Fitting an Antibody to a Pseudomonas Cold-Shock Domain

How does an antibody hold a surface where strands bearing lysine and aromatic side chains lie beside a loop crowded with acids? Every charge it covers gives up water, and something must repay that cost. Our target, a CSD domain-containing protein from Pseudomonas, poses this problem.

Target sequence: MAEQSGKVKSMNTDLHFGWIEFEPESEEEDDQLQFELIANSGIAVGSEVTFTKVLDPNKSGKFKATAVRLCLKS

Starting antibody Fv: VH: QVQLVQSGAEVKKPGASVKVSCKASGYTSTGYFINWVRQAPGQGLEWMGDINFESGYAQYDKKFQGRVTMTRDTSISTAYMELSRLRSDDTAVYYCARSDYDREGYSFFDVWGQGTTVTVSS VL: DIQMTQSPSFLSASVGDRVTITCRASQGIVSRLAWYQQKPEKAPKRLIYAADNLDSGVPSRFSGSGSGTEFTLTISSLQPEDFATYYCQQRRRGRITFGQGTKLEIK

This is the structural model for those sequences.
């Protein structure tokens, strides 16, 4: 799966998750993806990130983001 | 029981600034946005922007970029919206509204403040 | 920006009527739509979130449906206290927009 990019919109540090907003390829796709927050990742609200979109095994028909990393643009 | 209580009505002259406060009570977490929505007399609702209450990160609708500043003070559970260079067409009721970003990831306003009337007249 | 168009803009109906208000998005928004009720000189109150979820404490005569671009709010049996203006609201592409409102008057 190709990496996609987006921006971290919100984070819940107590429950260890956050939300990414991105531009989906289709109007039928949601533009918000949940991701699991990893301690000491350097990711904060407003961070530009890259990620892989996968089906959420716990929410039928929904996607989530994995392999979330700070977007290194130089 | 969650409530948002806003500061009182304001009368301003064109060119001035106004700062409206929105105090939250009854909350057990900081995982929410405070949104600012205004409504001119006889008109519909217009979103101005939001602030992530935990982080302080704010974003503004393009129409208000450069004139609006949204801030918060976590020690007193209060958010603020300041609008500068006021014009007569800024006369409106200004609402704060909460959106929770818990497990559902969100953008819907579950609690609204009572509104603050701002009148801009010469 | 995604434009939200409500219809009708104005509706007059009798107590007991079934009322339907429609909201159309200019682009698909999946189910990221809420419905609000606003009475004169009061703040809006959320009725429905995520297209079809009834908020706690909202009477069961209210319901929402739809996805993609077409959404409806239905009041199955109109009551006198339902006199209000109704707004739909979406969030997609990092922005929030509201429909222009539907003013419902009780005959």
């Amino acid at each position: 799966m190709a990496e996609q990019s987006g921006k971290v919109k919100s984070m819940n540090t107590d429950l260890h998750f956050g939300w990414i907003e991105f531009e989906p390829e289709s109007e039928e796709e949601d533009d918000q993806l949940q991701f699991e927050l990893i301690a000491n990742s350097g990711i904060a609200v407003g961070s530009e990130v890259t990620f892989t979109k996968v089906l959420d095994p716990n929410k039928s028909g929904k996607f989530k983001a994995t392999a979330v990393r700070l977007c290194l643009k130089s | 029981q969650v409530q948002l209580v806003q500061s009182g009505a304001e009368v301003k002259k064109p060119g001035a600034s106004v700062k409206v406060s929105c105090k939250a009570s009854g909350y057990t977490s900081t995982g929410y946005f405070i949104n600012w929505v205004r409504q001119a007399p006889g008109q519909g609702l217009e979103w101005m922007g939001d602030i992530n209450f935990e982080s302080g990160y704010a974003q503004y609708d393009k129409k208000f970029q450069g004139r609006v500043t949204m801030t918060r003070d976590t020690s007193i559970s209060t958010a603020y919206m300041e609008l500068s260079r006021l014009r007569s067409d800024d006369t409106a009721v200004y609402y704060c509204a909460r959106s929770d970003y818990d497990r559902e990831g969100y953008s819907f306003f579950d609690v609204w403040g009572q509104g603050t009337t701002v009148t801009v007249s010469s | 920006d995604i434009q939200m168009t409500q219809s009708p803009s104005f509706l007059s109906a009798s107590v007991g009527d079934r009322v339907t208000i429609t909201c159309r998005a200019s682009q698909g928004i999946v189910s990221r739509l809420a419905w609000y009720q606003q009475k004169p000189e009061k703040a809006p109150k959320r009725l429905i979130y995520a297209a079809d979820n009834l908020d706690s404490g909202v009477p069961s005569r209210f319901s929402g449906s739809g996805s993609g671009t077409e959404f409806t709010l239905t009041i199955s049996s109109l009551q006198p206290e339902d006199f209000a203006t109704y707004y739909c609201q979406q969030r997609r592409r990092g922005r929030i927009t509201f429909g222009q409102g539907t003013k419902l008057e009780i005959k």

Every structure and every effect on binding described here is computed, not measured. Residues are numbered sequentially along each chain, with no antibody numbering scheme. Each mutant is made from and compared with the current lead, initially the starting design.

Problem. Heavy-chain Gly105, in CDR-H3, only grazes the target's Trp19 and Gln32. Is G105D a gain or a loss for binding, in your view?

Solution. The prediction is a wash, and the current lead stays. The aspartate grazes the same residues while hydrogen bonds come and go elsewhere, so the added side chain seems to find little to do.

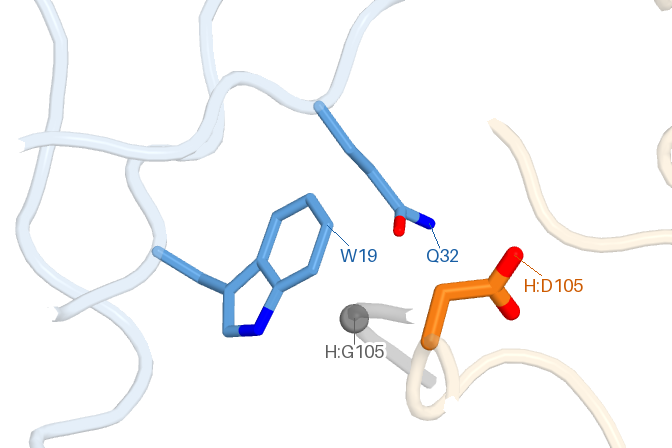
Heavy-chain G105D, with the old residue in gray, the new in orange, and target Trp19 and Gln32 in blue. Dashes in these pictures mark polar contacts in a single prediction; the description keeps to bonds found in a majority of the models.

Problem. Light-chain Arg93, in CDR-L3, forms a salt bridge with target Glu23 and a backbone hydrogen bond to target Asp31. What does R93L do to affinity?

Solution. It raises predicted affinity greatly, and this mutant becomes the current lead. Leucine keeps the backbone bond and rests against Glu23 and Asp31, while heavy-chain Tyr101 gains contact with target Lys9, Trp19 and Gln32. Even acidic residues have carbon surface to cover, and a snug fit there may be worth more than an exposed salt bridge.

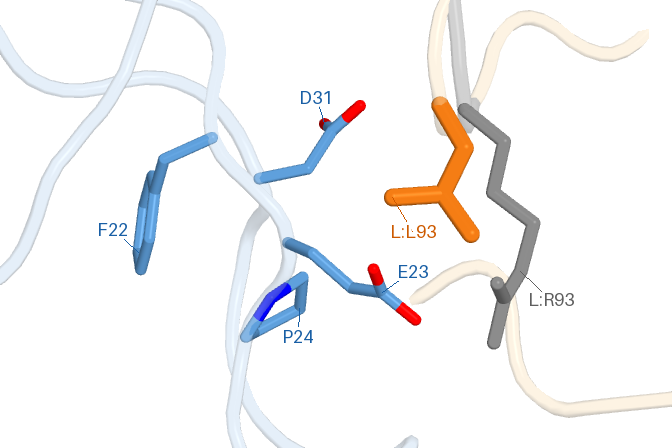
Light-chain R93L beside target Phe22, Glu23, Pro24 and Asp31.

Problem. Light-chain Leu93 now lies against target Glu23 and Asp31. What is the impact of L93H on binding strength?

Solution. Predicted binding strength decreases sharply, so leucine stays. Histidine preserves the backbone bond to Asp31 but loses the packing, and new contacts elsewhere do not compensate. Its flat, polar ring probably fits this spot less well than a branched hydrocarbon.

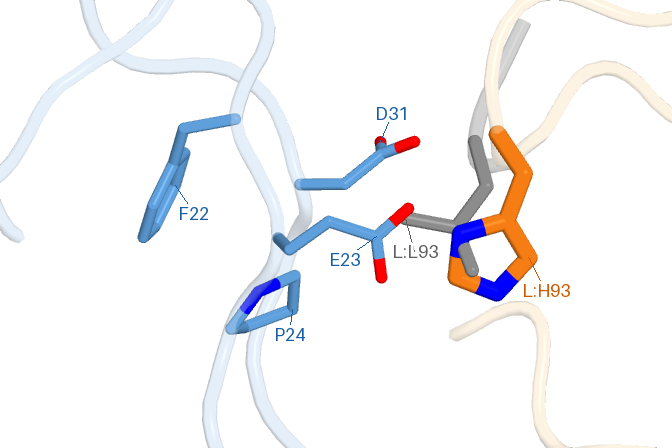
Light-chain L93H beside target Phe22, Glu23, Pro24 and Asp31.

Problem. Heavy-chain Arg103, in CDR-H3, leans on target Phe17, and its backbone hydrogen-bonds to target Gln34 and Lys59. If we make R103G, do we lose affinity?

Solution. Yes, predicted affinity falls, and we keep arginine. Glycine gives up those contacts and merely brushes target Trp19, while neighbouring tyrosines trade contacts. Lost packing and a floppier loop are both plausible causes.

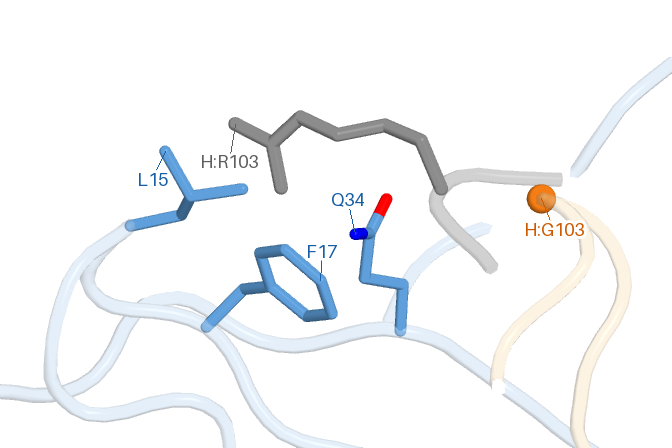
Heavy-chain R103G near target Leu15, Phe17 and Gln34.

Problem. Light-chain Val30, in CDR-L1, skims the target's acidic run from Glu27 to Asp30. Would you call V30E a gain or a loss?

Solution. A large loss is predicted, and valine stays. The mutant cannot be placed reliably on the target, so we have no new contacts to inspect. Repulsion between the added carboxylate and the acidic loop is a reasonable inference.

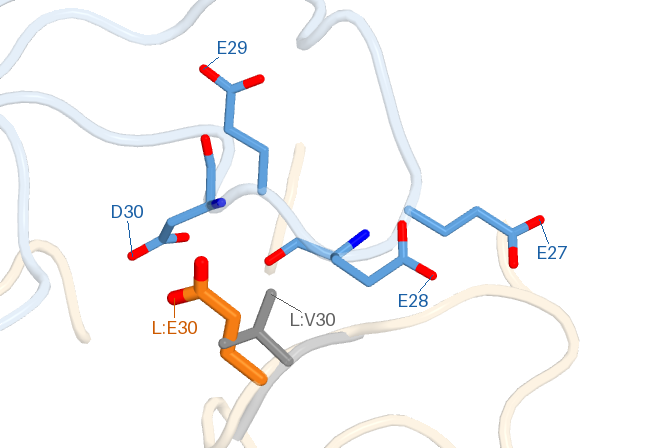
Light-chain V30E, overlaid on the current lead's pose, with target Glu27, Glu28, Glu29 and Asp30.

Problem. Heavy-chain Asp102, in CDR-H3, hydrogen-bonds through its backbone to target Trp19. Tell me what D102V does to affinity.

Solution. It lowers modelled affinity, and the swap is dropped. Valine reaches target Phe17 but loses the backbone bond, and adjacent heavy-chain Tyr101 exchanges its packing against target Lys9 and Trp19 for hydrogen bonds. A greasy side chain branching so near the backbone may reshape the loop unfavorably.

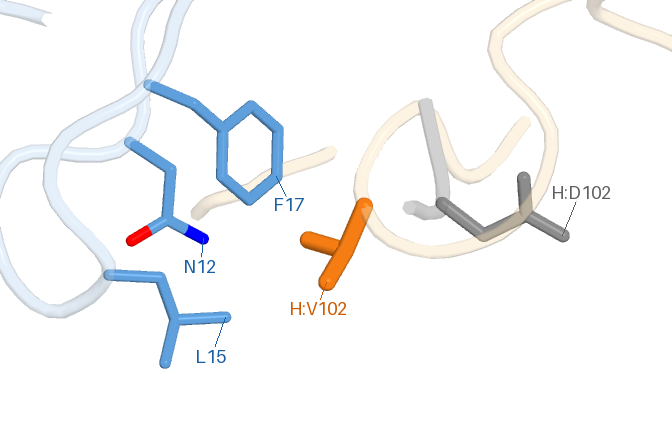
Heavy-chain D102V near target Asn12, Leu15 and Phe17.

Problem. Light-chain Arg91, in CDR-L3, makes a salt bridge with target Glu21 and sits near target Lys9. How does R91D affect binding strength?

Solution. Computed binding strength increases, and this mutant, which retains R93L, becomes the current lead. The aspartate makes only glancing contact with target Asp31, and some contacts shift in CDR-H3. The likely benefit is relief of repulsion between arginine and Lys9, apparently enough to outweigh the lost salt bridge.

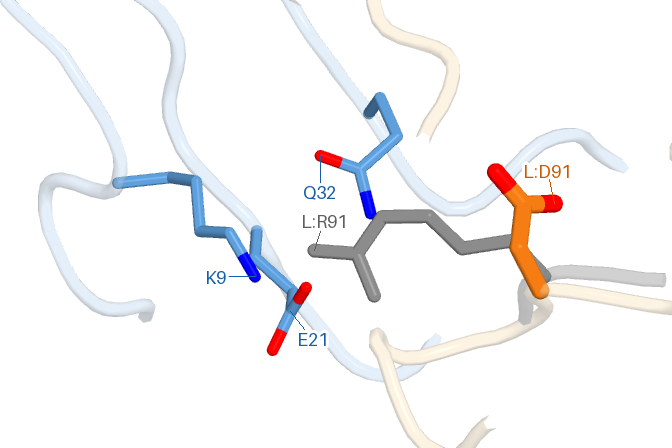
Light-chain R91D with target Lys9, Glu21 and Gln32.

Problem. Heavy-chain Glu104, in CDR-H3, just brushes target Trp19. If we shorten it with E104D, do we lose affinity?

Solution. No, we are predicted to gain it, and the swap joins the current lead. Aspartate still only brushes Trp19, though heavy-chain Ser107 gains a hydrogen bond to target Lys9. The shorter side chain may suit the loop's shape, but the contacts do not clearly explain the gain.

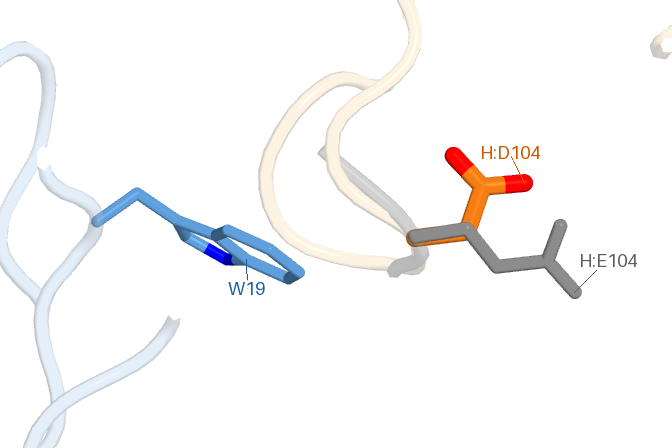
Heavy-chain E104D beside target Trp19.

Problem. Heavy-chain Asp102 now hydrogen-bonds to target Ser10 and touches Phe17, alongside its backbone bond to Trp19. Is D102S a gain or a loss?

Solution. Seemingly neither, by prediction, so aspartate stays. Serine keeps only the backbone bond, and heavy-chain Tyr101 adds its own to Trp19. Set beside the valine mutant, this suggests that a small polar residue preserving that bond matters more than charge. The heavy-chain Ser107 bond vanishes without evident cost.

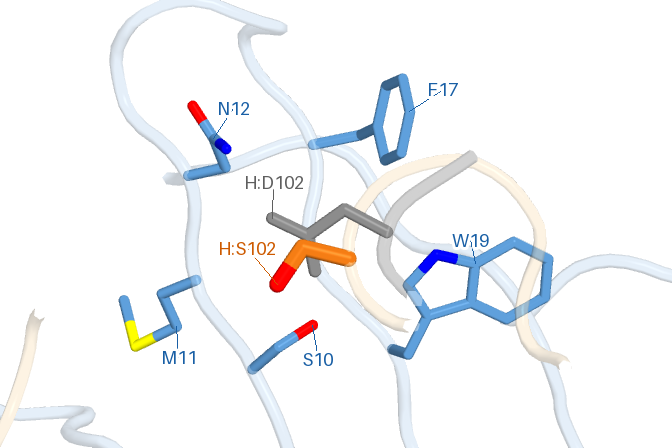
Heavy-chain D102S among target Ser10, Met11, Asn12, Phe17 and Trp19.

Problem. Heavy-chain Tyr101, in CDR-H3, nestles among target Lys9, Ser10, Trp19 and Gln32, hydrogen-bonding to the last. What does Y101I do to affinity?

Solution. It lowers predicted affinity, and tyrosine stays. Isoleucine holds on to Lys9 alone, and a new salt bridge from heavy-chain Asp50 to that lysine does not make up the difference. The smaller side chain probably cannot span the patch that the ring covers.

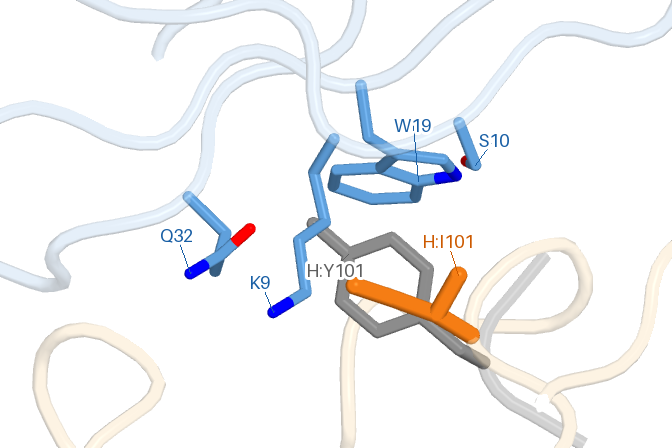
Heavy-chain Y101I among target Lys9, Ser10, Trp19 and Gln32.

Problem. Heavy-chain Glu54, in CDR-H2, makes faint contact with target Met11. What is the impact of E54D?

Solution. Modelled binding strength is essentially unaffected, and the current lead stands. The shorter acid has no consistent partner on the target, but there was probably little to lose at this edge of the interface.

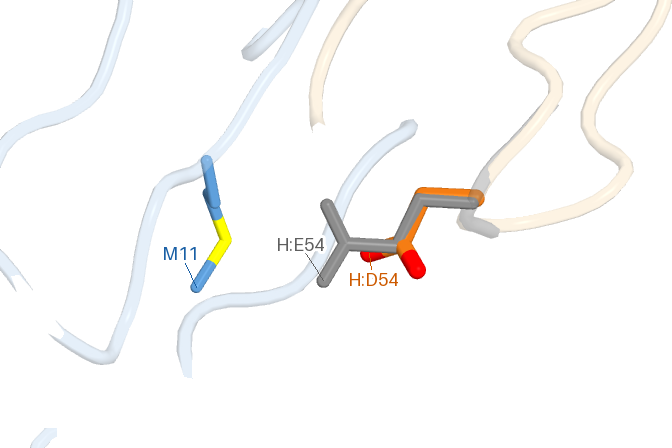
Heavy-chain E54D near target Met11.

Problem. Heavy-chain Phe33, in CDR-H1, lies against target Lys9 and Ser10. If we make F33H, do we lose affinity?

Solution. Yes, computed affinity falls, so phenylalanine stays. Histidine replaces the packing with a hydrogen bond to the Lys9 backbone, while heavy-chain Asn52 loses its own bond there. The mutant seems to surrender nonpolar contact merely to move a hydrogen bond between residues.

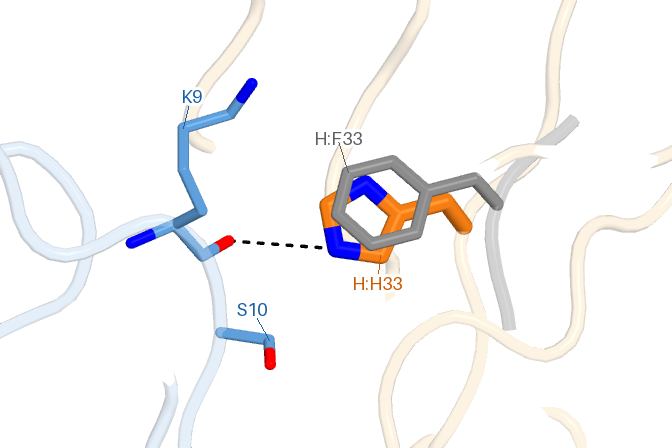
Heavy-chain F33H beside target Lys9 and Ser10.

Problem. Light-chain Gly28, in CDR-L1, offers a backbone hydrogen bond to target Glu27. Do you expect a gain or a loss from G28I?

Solution. It is predicted to be about even, and glycine stays. Isoleucine loses the bond but settles against target Glu27 and Glu28, while light-chain Arg92 rearranges its hold on the acidic loop. The gains and losses appear to cancel.

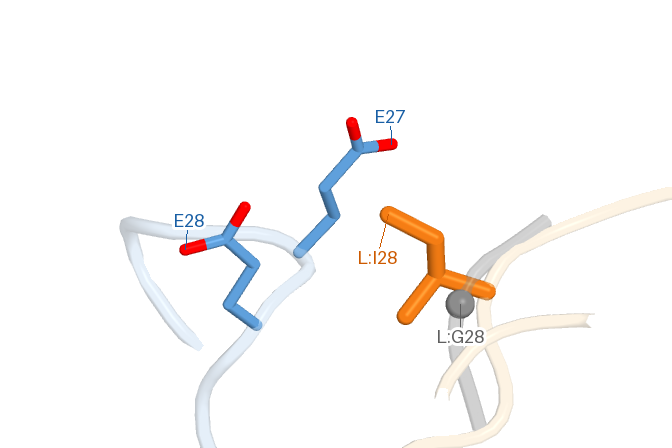
Light-chain G28I beside target Glu27 and Glu28.

Problem. Return to heavy-chain Tyr101, with its broad packing and its hydrogen bond to target Gln32. What does Y101F, which removes only the hydroxyl, do to affinity?

Solution. It leaves predicted affinity about unchanged, and we keep tyrosine. Phenylalanine loses the hydrogen bond yet still covers target Lys9, Ser10, Trp19 and Gln32. Together with the isoleucine mutant, this points to the aromatic ring as the useful part.

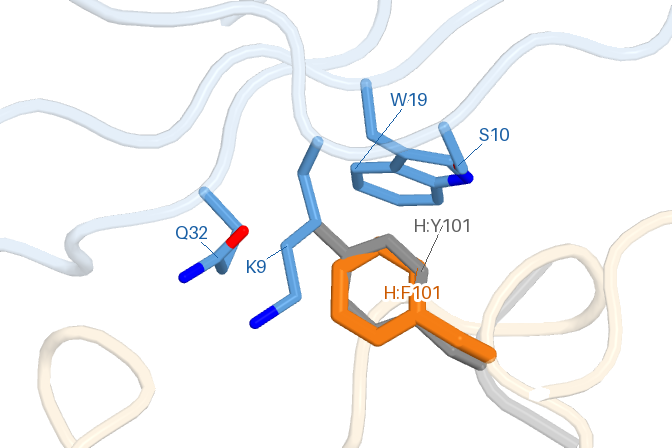
Heavy-chain Y101F among target Lys9, Ser10, Trp19 and Gln32.

Problem. Light-chain Arg92, in CDR-L3, lies along target Glu27 and hydrogen-bonds to the backbone of target Ser26 and Glu29. How does R92N affect binding strength?

Solution. Predicted binding strength decreases greatly, and arginine stays. No trustworthy arrangement of the complex emerges, so the new contacts are unknown. Asparagine is presumably too short to reach those backbone groups, and it brings no positive charge to the acidic loop.

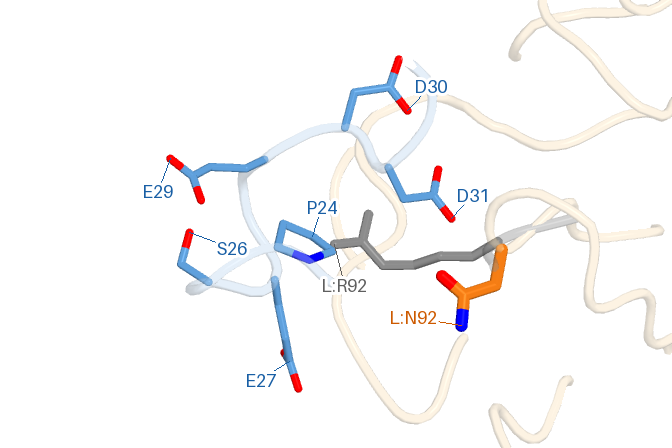
Light-chain R92N, overlaid on the current lead's pose, with target Pro24, Ser26, Glu27, Glu29, Asp30 and Asp31.

Problem. Heavy-chain Tyr106, in CDR-H3, has no lasting contact with the target. If we make Y106Q, do we lose affinity?

Solution. No, modelled affinity is roughly kept, and the current lead stands. Glutamine finds no regular partner either, which probably explains why this ring can be spared even in a loop central to the interface.

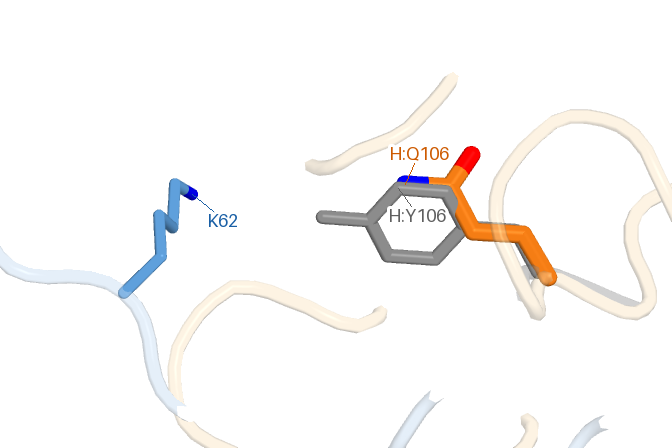
Heavy-chain Y106Q with target Lys62.

Problem. Heavy-chain Asn52, in CDR-H2, hydrogen-bonds to the backbone of target Lys9. Is N52T a gain or a loss, in your view?

Solution. The prediction is a loss, so asparagine stays. Threonine touches target Val45 but gives up the hydrogen bond. Its hydroxyl likely lacks the reach and geometry of the amide.

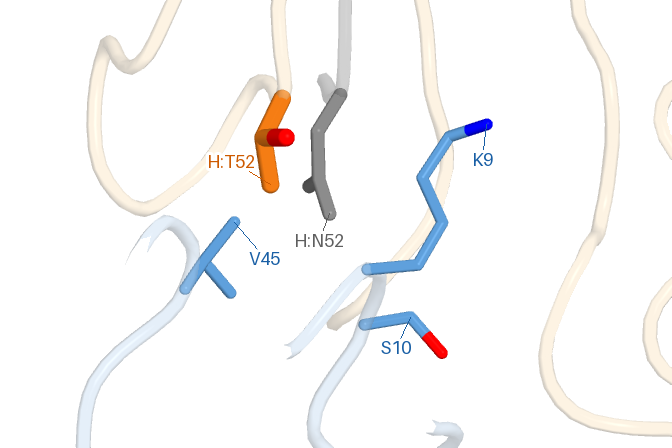
Heavy-chain N52T near target Lys9, Ser10 and Val45.

The best design overall carries light-chain R93L and R91D with heavy-chain E104D. It is predicted to bind far better than the start, and its interface is modelled with confidence.

Final sequence: VH: QVQLVQSGAEVKKPGASVKVSCKASGYTSTGYFINWVRQAPGQGLEWMGDINFESGYAQYDKKFQGRVTMTRDTSISTAYMELSRLRSDDTAVYYCARSDYDRDGYSFFDVWGQGTTVTVSS VL: DIQMTQSPSFLSASVGDRVTITCRASQGIVSRLAWYQQKPEKAPKRLIYAADNLDSGVPSRFSGSGSGTEFTLTISSLQPEDFATYYCQQDRLGRITFGQGTKLEIK

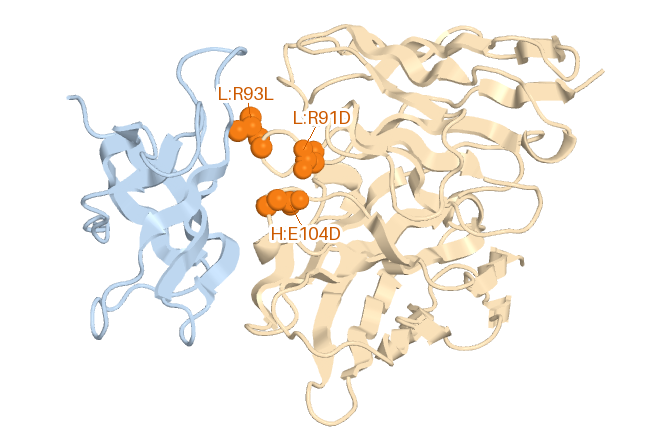
The whole final complex, with the target in pale blue, the binder in pale orange, and side chains that differ from the start as orange spheres.

What, then, does this target want? Over its strands, the predictions favor an aromatic ring at heavy-chain 101, either tyrosine or phenylalanine, with heavy-chain Phe33 against target Lys9 and Ser10 and heavy-chain Asn52 bonding to the Lys9 backbone. Along CDR-H3 they favor a small polar residue at 102, arginine over glycine at 103, and aspartate over glutamate at 104. Heavy-chain 54, 105 and 106 and light-chain 28 tolerate the swaps tried.

Around the acidic loop, the predictions favor positive charge only where it is well placed. Light-chain Arg92 holds the loop's backbone, and light-chain Arg32, never varied here, pairs with target Asp30 and Asp31. Yet light-chain 93 does better with leucine, and light-chain 91, near target Lys9, with aspartate. The predictions argue against an acid at light-chain 30, a short neutral replacement for light-chain Arg92, and histidine where leucine or phenylalanine supplies close packing.